Reading an antibody interface on a recombinase domain

A phenylalanine on one of the target's helices lies between the antibody's heavy and light chains, touched by both. The target is a protein from Eubacteriales containing a resolvase/invertase-type recombinase catalytic domain, and the binder is an antibody Fv. Every structure and binding outcome here comes from computation, with nothing measured.

Target sequence: MEKIKQAWIYCAIDAPEDTHGRLKEQFKRLYDYAEQGEFETIGSSSDCGSRPLMDRPGFRHFIEVAKKGRANVMLVINRNPLSYSSMQLAQIQAMAESLNVEIWSPQEGRIF

Starting antibody: VH: QVQLQQPGTDLVKPGASVKLSCKASGYTFTSYSMHWVKQRPGQGLEWIGNIYPSVGKINQNEKFKNKATLTVDKSSSTAYMHLSSLTSEDSAVYYCAIKYRFAFYWGQGTTLTVSS VL: DIVMTQSQKFMSTSVGDRVSVTCKASQNVYHDVAWYQQKPGQSPKALIYSFGQRLSGVPDRFTGSGSGTDFTLTISDVQSEDLTEYFCEQSQALPLTFGGGTKLEIK

Co-folded model of the target and the binder:
């Protein structure tokens, strides 16, 4: 594989605050996953709360990073959120395609 | 184990150029970007830029775009930084480093002295 | 550029004390701050990375905390070998930037 995968770690919880270290735990698992693969981790962002993904500041920050060509992979713990409608999933897939980015998780491998 | 080997010192005259080297071992050279950092007393640490060996992509601090040129030789697992038009302000320790676990693993550093 | 500010250039402490080195980012860097120790004549050594996590082999008297713009490296039970210089670094945005350093000195 000739292309370096420049990975952004994205952590999110539905709770309004992270009182139990869940963002840190997601970061650790995603970092370990990236280390086992050929992902160079270049940065991270995180969000708390139940807002739609496209309204989350940390996710929008990833979009900005990807538009600048700094990252071409986003690592997430799972298909977040599992309650996505078919339309929301299509929007995320279209965004990933337009930015030429991949979305990966430890459990599912490449999601998009 | 990761090793980044740099020459310990280099002495050059003002106006000259120098090519600093960083030989990497203990990891897959093409899997991580190589970073360069300048350290002078009173100026602290300044990130110069990085290069992705597999594709040659460079990100560079604007402060150094007319001073430093980053290259790699994949066959020897060696990164290079060319510094041009040297002045006394270029006298510093120059580190190569890789970013692993969101933290730098540093080479030994090369002390560059620009002396008239 | 994101400016990383270590407001105290020098701090005096004693062996056995608890000391906190602070670092302030000019904008949100989430959890992407690393801390380095540098002894005279040596290259920097990484201590702490994102989410205040210790690197392997770093004594547990070193702890990192903070998020957003305000970060702290805390050294509990200071040892004589800890009386050296510490730098923060952000990895959120290019150019990567470092704090100006804080030197711990014996009181």
């Amino acid at each position: 594989m000739e292309k370096i995968k420049q990975a952004w770690i994205y952590c999110a919880i539905d709770a309004p605050e992270d009182t139990h270290g869940r963002l840190k735990e997601q970061f650790k698992r995603l970092y370990d996953y990236a280390e086992q693969g050929e992902f160079e981790t270049i940065g991270s962002s995180s969000d708390c709360g139940s807002r739609p993904l496209m309204d989350r500041p940390g996710f929008r920050h990833f979009i900005e990073v990807a538009k600048k060509g700094r990252a071409n992979v986003m690592l997430v713990i799972n298909r977040n959120p599992l309650s996505y409608s078919s339309m929301q999933l299509a929007q995320i897939q279209a965004m990933a395609e337009s930015l030429n980015v991949e979305i990966w998780s430890p459990q599912e491998g490449r999601i998009f | 184990q990761v090793q980044l080997q740099q020459p310990g010192t280099d002495l050059v005259k003002p106006g000259a150029s120098v090519k600093l080297s960083c030989k990497a071992s203990g990891y897959t050279f093409t899997s991580y970007s190589m970073h360069w950092v300048k350290q002078r007393p009173g100026q602290g640490l300044e990130w110069i830029g990085n290069i992705y060996p597999s594709v040659g992509k460079i990100n560079q601090n604007e402060k150094f775009k007319n001073k430093a040129t980053l290259t790699v030789d994949k066959s020897s697992s060696t990164a290079y930084m060319h510094l041009s038009s040297l002045t006394s302000e270029d006298s510093a320790v120059y580190y190569c480093a890789i970013k692993y676990r969101f933290a730098f693993y540093w080479g030994q550093g090369t002390t560059l002295t620009v002396s008239s | 550029d994101i400016v990383m500010t270590q407001s105290q250039k020098f701090m005096s402490t004693s062996v056995g004390d608890r000391v906190s080195v602070t670092c302030k980012a000019s904008q949100n860097v989430y959890h992407d701050v690393a801390w380095y120790q540098q002894k005279p004549g040596q290259s920097p050594k990484a201590l702490i990375y994102s989410f205040g996590q210790r690197l392997s082999g770093v004594p547990d008297r070193f702890t990192g905390s903070g998020s957003g713009t305000d970060f702290t490296l805390t050294i509990s039970d200071v040892q004589s070998e800890d009386l050296t210089e510490y730098f923060c670094e952000q990895s959120q945005a290019l150019p990567l930037t470092f704090g100006g350093g804080t030197k711990l000195e014996i009181k």

Numbering runs sequentially along each chain. H: and L: mark heavy and light residues, and unprefixed residues, such as that phenylalanine, F27, are the target's. Each variant is compared with the reference, the best design so far, and is discarded unless it improves on it.

Q: What does L:A93D, in CDR-L3, do?

A: Computed binding stays about level. Alanine only grazes R70, and so does aspartate. The added negative charge forms no salt bridge with the arginine.

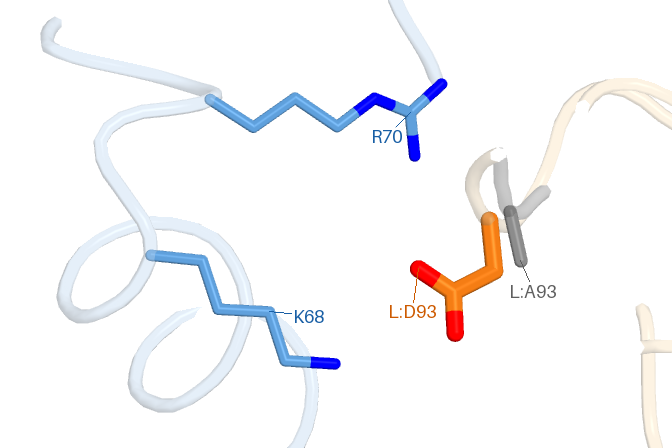
L:A93D is shown near K68 and R70, with the old side chain gray, the new one orange and target residues blue. Each close-up shows one of several predicted models, with close polar atoms joined by dashes; the text follows the consensus of the predictions, so the two can differ.

Q: How does L:D32N, in CDR-L1, fare?

A: It is expected to reduce affinity sharply. The aspartate lies against G43 and S44 and hydrogen-bonds to the side chain and backbone of S44. Asparagine is similar in shape but neutral, and the variant has no reliable placement on the target, so its contacts cannot be read.

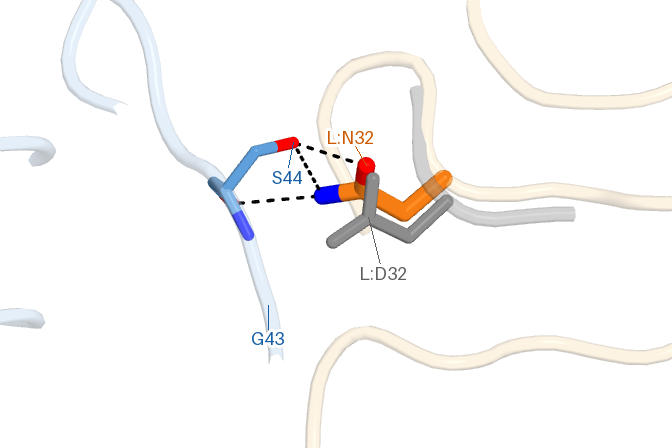
L:D32N is shown with G43 and S44.

Q: What follows from L:Y30S in CDR-L1 together with L:S50F in CDR-L2?

A: The variant scores far below the reference. L:Y30 rests on S45, G58 and H61, and L:S50 on F27. Removing one ring may leave a gap, and adding another may crowd F27, but the complex is too uncertain to blame either.

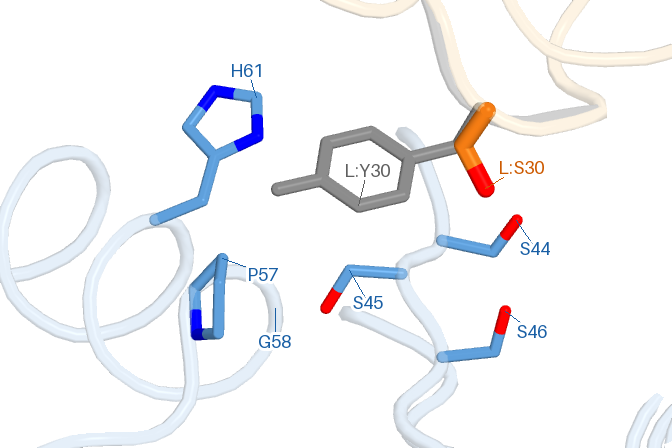
L:Y30S is shown with S45, G58, H61 and their neighbors.

Q: What about H:S31G in CDR-H1 with L:D32K?

A: Computed binding goes down steeply, and no dependable pose emerges. H:S31 merely brushes E40, whereas lysine reverses the charge of the residue bonded to S44. That makes L:D32K the likelier cause, though it is not tested alone.

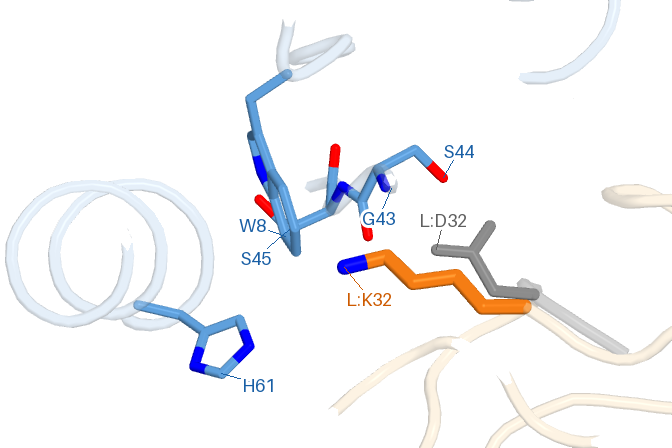
L:D32K, laid onto the earlier pose, is shown with W8, G43, S44, S45 and H61.

Q: What happens with H:Y32R in CDR-H1 and H:R101K in CDR-H3?

A: The pair is expected to enhance affinity. H:Y32 hardly reaches E40, but arginine there forms a salt bridge with E35. H:K101 gives up the bridge that H:R101 makes to E35, while keeping the packing and backbone hydrogen bond to Y31. The glutamate thus changes partners, and an extra positive charge may suit this acidic patch. Neither substitution can take sole credit, and both enter the reference.

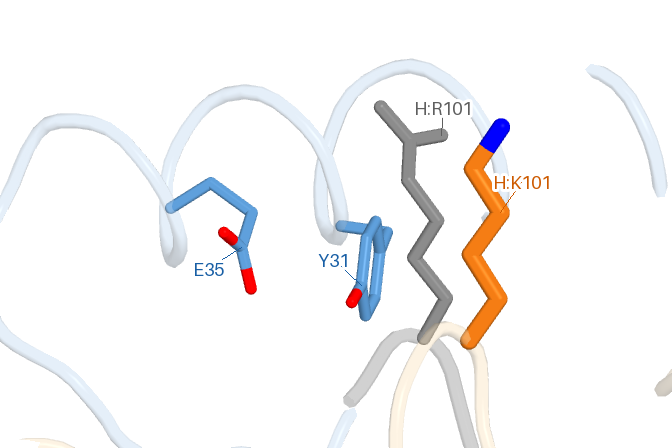
H:R101K is shown with Y31 and E35.

Q: How does L:D32N fare in this new background?

A: Predicted binding falls heavily. Asparagine keeps the hydrogen bonds to S44 but no longer packs against it, while L:Y49 leaves F27 and L:Q92 leaves W8. Hydrogen bonding alone seems insufficient. The charged carboxylate may be a stronger acceptor, or may help hold neighboring loops in place.

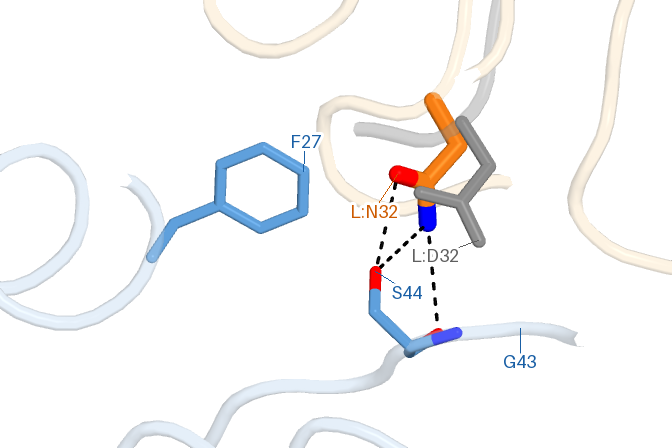
L:D32N is shown with F27, G43 and S44.

Q: What is the effect of L:Y30F?

A: It scores about even with the reference. Phenylalanine keeps the packing on S45, G58 and H61 and adds P57, while the backbone of L:Q92 gains a hydrogen bond to H61. The tyrosine hydroxyl appears dispensable.

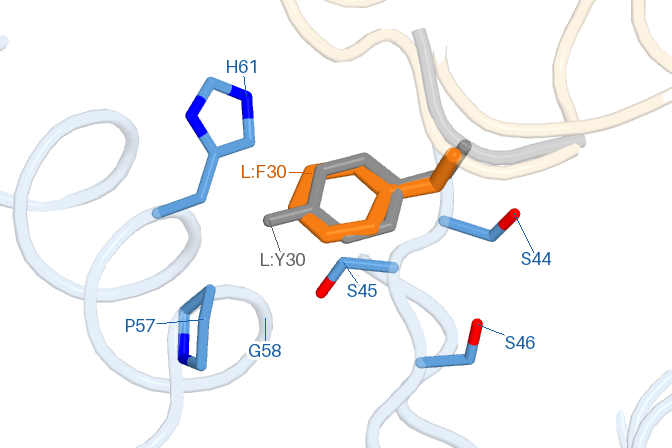
L:Y30F is shown with S45, P57, G58, H61 and their neighbors.

Q: And L:F51W, in CDR-L2?

A: Expected affinity is essentially unchanged. Tryptophan covers L23, K24 and F27 as phenylalanine does, and adds a backbone hydrogen bond to K24, while L:Y49 loses touch with F27. This helix face seems to accept either ring.

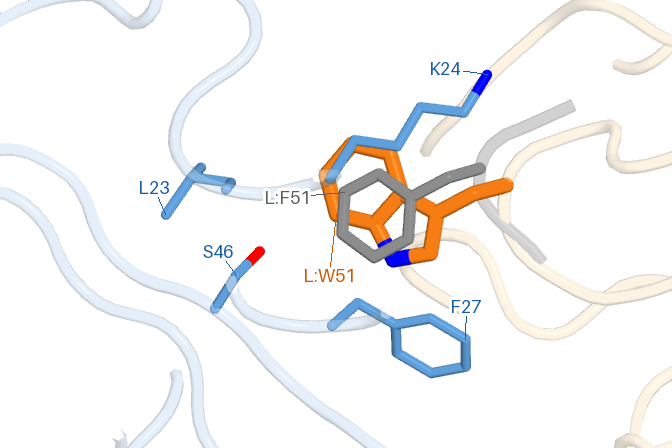
L:F51W is shown with L23, K24, F27 and S46.

Q: What does H:K101D do?

A: Computed binding goes down a long way. Aspartate retains the contacts with Y31 and even adds a hydrogen bond, although L:Y49 slips off F27. Those contacts hardly explain the drop. A plausible cause is placing a negative charge near the target's acidic D32 and E35.

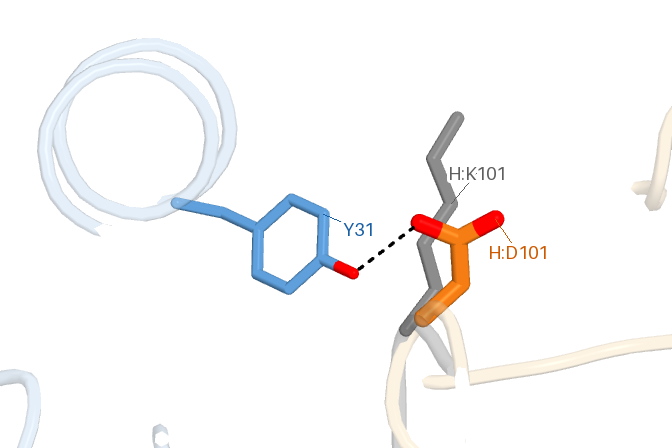
H:K101D is shown with Y31.

Q: What comes of combining L:D32Y and L:S50Y?

A: The variant scores far below the reference and cannot be placed with confidence. Bulky rings replace the aspartate at S44 and the small serine at F27. Crowding is possible, but losing the aspartate could be enough, as L:D32N suggests.

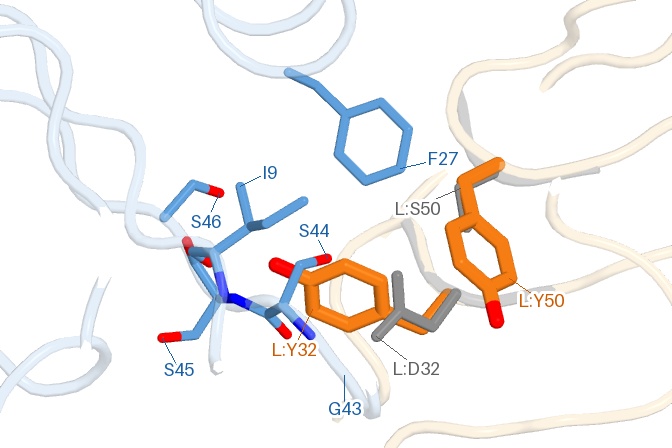
L:D32Y and L:S50Y, laid onto the earlier pose, are shown with F27, G43, S44 and their neighbors.

Q: How does L:Q92Y, in CDR-L3, compare?

A: It is expected to reduce affinity greatly. Tyrosine still packs on W8 and hydrogen-bonds to H61, but glutamine's bond to the S44 backbone disappears, as does the bond from its own backbone to R70. L:Y30 also trades S45 and H61 for S46 and a bond to the G58 backbone. The ring probably disrupts a network that the slimmer amide fits.

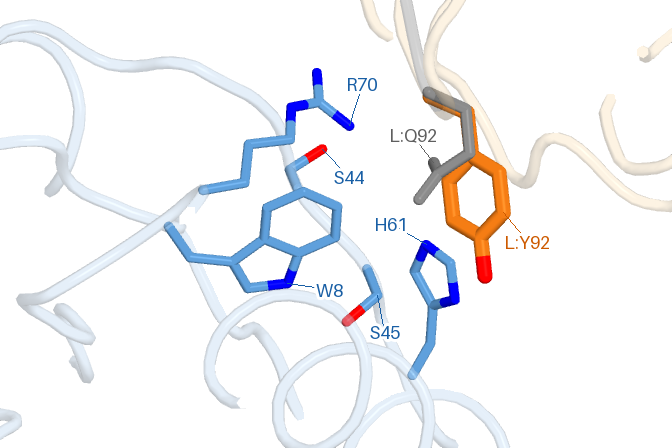
L:Q92Y is shown with W8, S44, S45, H61 and R70.

Q: What happens with L:Y30L?

A: Predicted binding drops sharply. Leucine touches S45 but misses G58 and H61. L:Q92 gains packing on H61, but H:K57 loses its bond to Q6 and H:F102 leaves G43. Since phenylalanine is tolerated, the position seems to need a flat aromatic ring, beyond simple hydrophobicity.

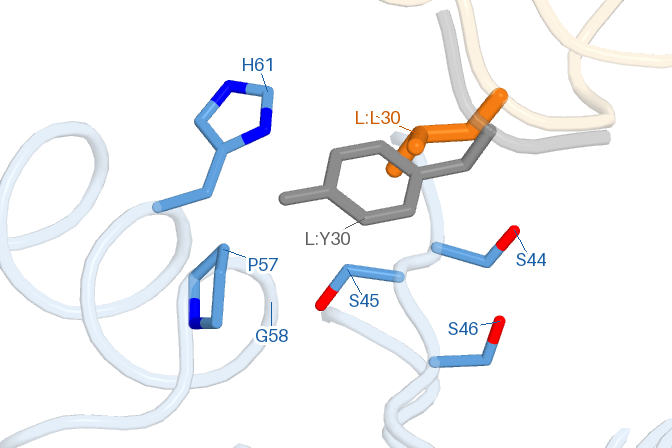
L:Y30L is shown with S45, G58, H61 and their neighbors.

Q: What do H:R32E and H:K101Y do together?

A: Computed binding goes down markedly. The salt bridge to E35 gives way to two negative charges close together. H:Y101 keeps the Y31 contacts and hydrogen-bonds to the target's D32, but the antibody shifts, separating H:Y52 from Q6 and L:Y30 from H61, and breaking the bond from L:D32 to the S44 backbone. Repulsion is a likely contributor, though the substitutions are not separated.

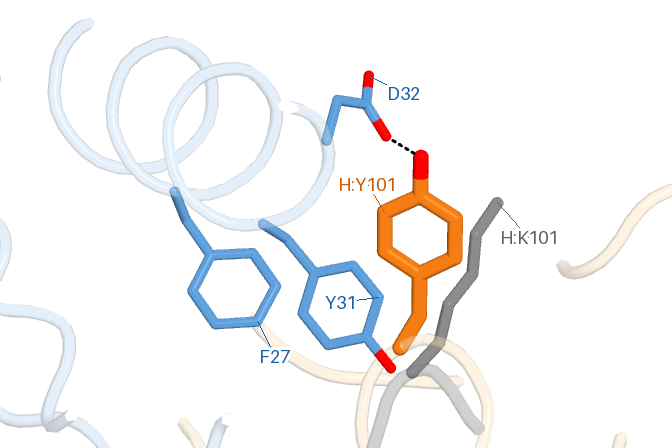
H:K101Y is shown with the target's F27, Y31 and D32.

Q: What about H:S33R, in CDR-H1?

A: It scores below the reference. Serine hydrogen-bonds to E40 through both backbone and side chain. Arginine keeps only the backbone bond and forms no salt bridge, while H:Y52 loses its packing on E40 and its bond to Q6. The short hydroxyl seems better placed than a long positive side chain.

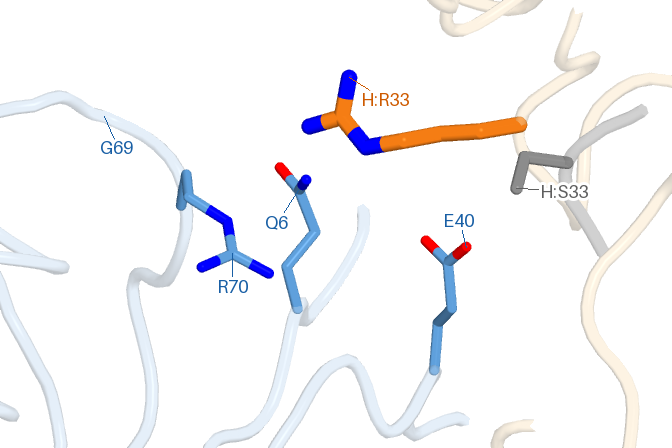
H:S33R is shown with Q6, E40, G69 and R70.

Q: What is the result of H:F102L, in CDR-H3?

A: Computed binding goes up. Leucine gives up I9 but still packs on F27, T41, I42 and G43. Elsewhere, H:T30 and H:S54 gain packing on E2, and H:T30 forms a backbone-to-backbone bond with K3. H:Y52 loses I4 and its bond to Q6, and L:Y49 leaves F27. The smaller side chain may let the heavy chain settle toward the target's N-terminus. This variant becomes the reference.

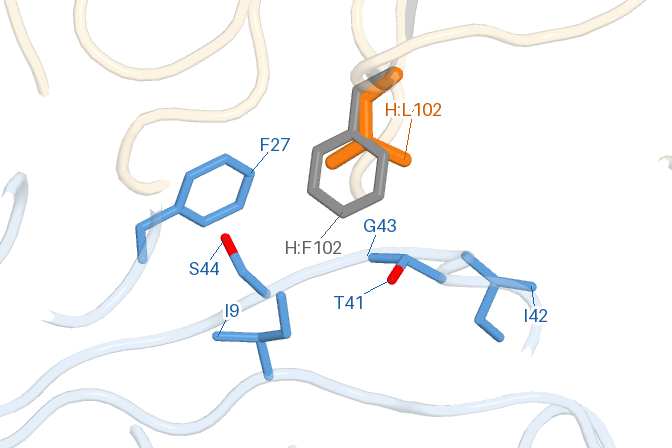
H:F102L is shown with I9, F27, T41, I42, G43 and S44.

Q: How does H:S54L in CDR-H2 fare alongside H:L102W?

A: The pair is expected to reduce affinity. H:L54 packs on E2 and I4 but loses serine's bond to the K3 backbone. H:W102 abandons F27 and the T41 to G43 stretch for Y31, where H:K101 loses its backbone bond. H:Y52 regains I4 and its Q6 bond, but H:T30 releases E2 and K3. Tryptophan may be too large for leucine's place, though either substitution could be responsible.

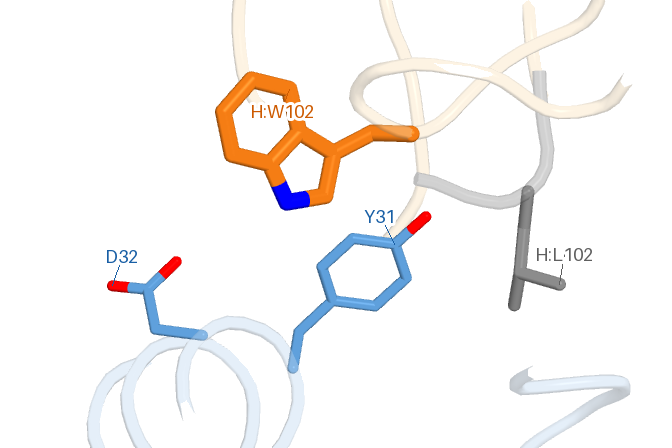
H:L102W is shown with the target's Y31 and D32, with the old binder laid onto the new pose.

The best design carries H:Y32R, H:R101K and H:F102L. It scores far above the starting antibody, and its modelled interface is confident.

Final antibody: VH: QVQLQQPGTDLVKPGASVKLSCKASGYTFTSRSMHWVKQRPGQGLEWIGNIYPSVGKINQNEKFKNKATLTVDKSSSTAYMHLSSLTSEDSAVYYCAIKYKLAFYWGQGTTLTVSS VL: DIVMTQSQKFMSTSVGDRVSVTCKASQNVYHDVAWYQQKPGQSPKALIYSFGQRLSGVPDRFTGSGSGTDFTLTISDVQSEDLTEYFCEQSQALPLTFGGGTKLEIK

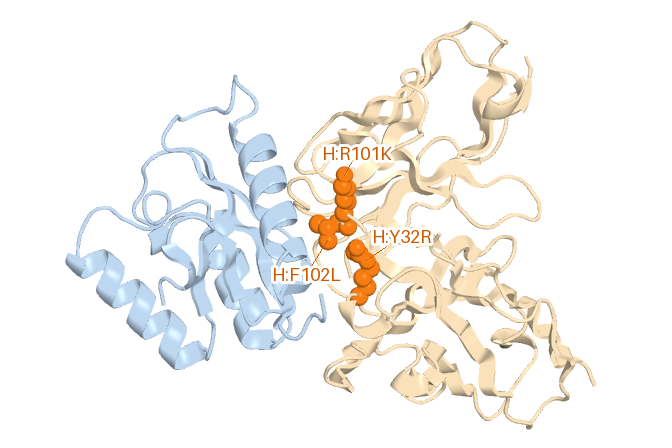
The final complex is shown with the target pale blue, the binder pale orange and the side chains that differ from the start as orange spheres.

On the light chain, the predictions favor aspartate at L:32 and glutamine at L:92, both hydrogen-bonding to S44, and an aromatic ring at L:30 over S45, G58 and H61. Phenylalanine or tryptophan serves at L:51, against L23, K24 and F27.

On the heavy chain, they favor arginine at H:32 paired with lysine at H:101, facing E35 and Y31, serine at H:33 for E40, and leucine at H:102 between F27 and the T41 to G43 stretch. They argue against acidic side chains near E35, replacing L:D32, losing the ring at L:30, and bulky residues at L:92 or H:33. In these models, an extra hydrogen bond or a nearby opposite charge is no guarantee of improvement.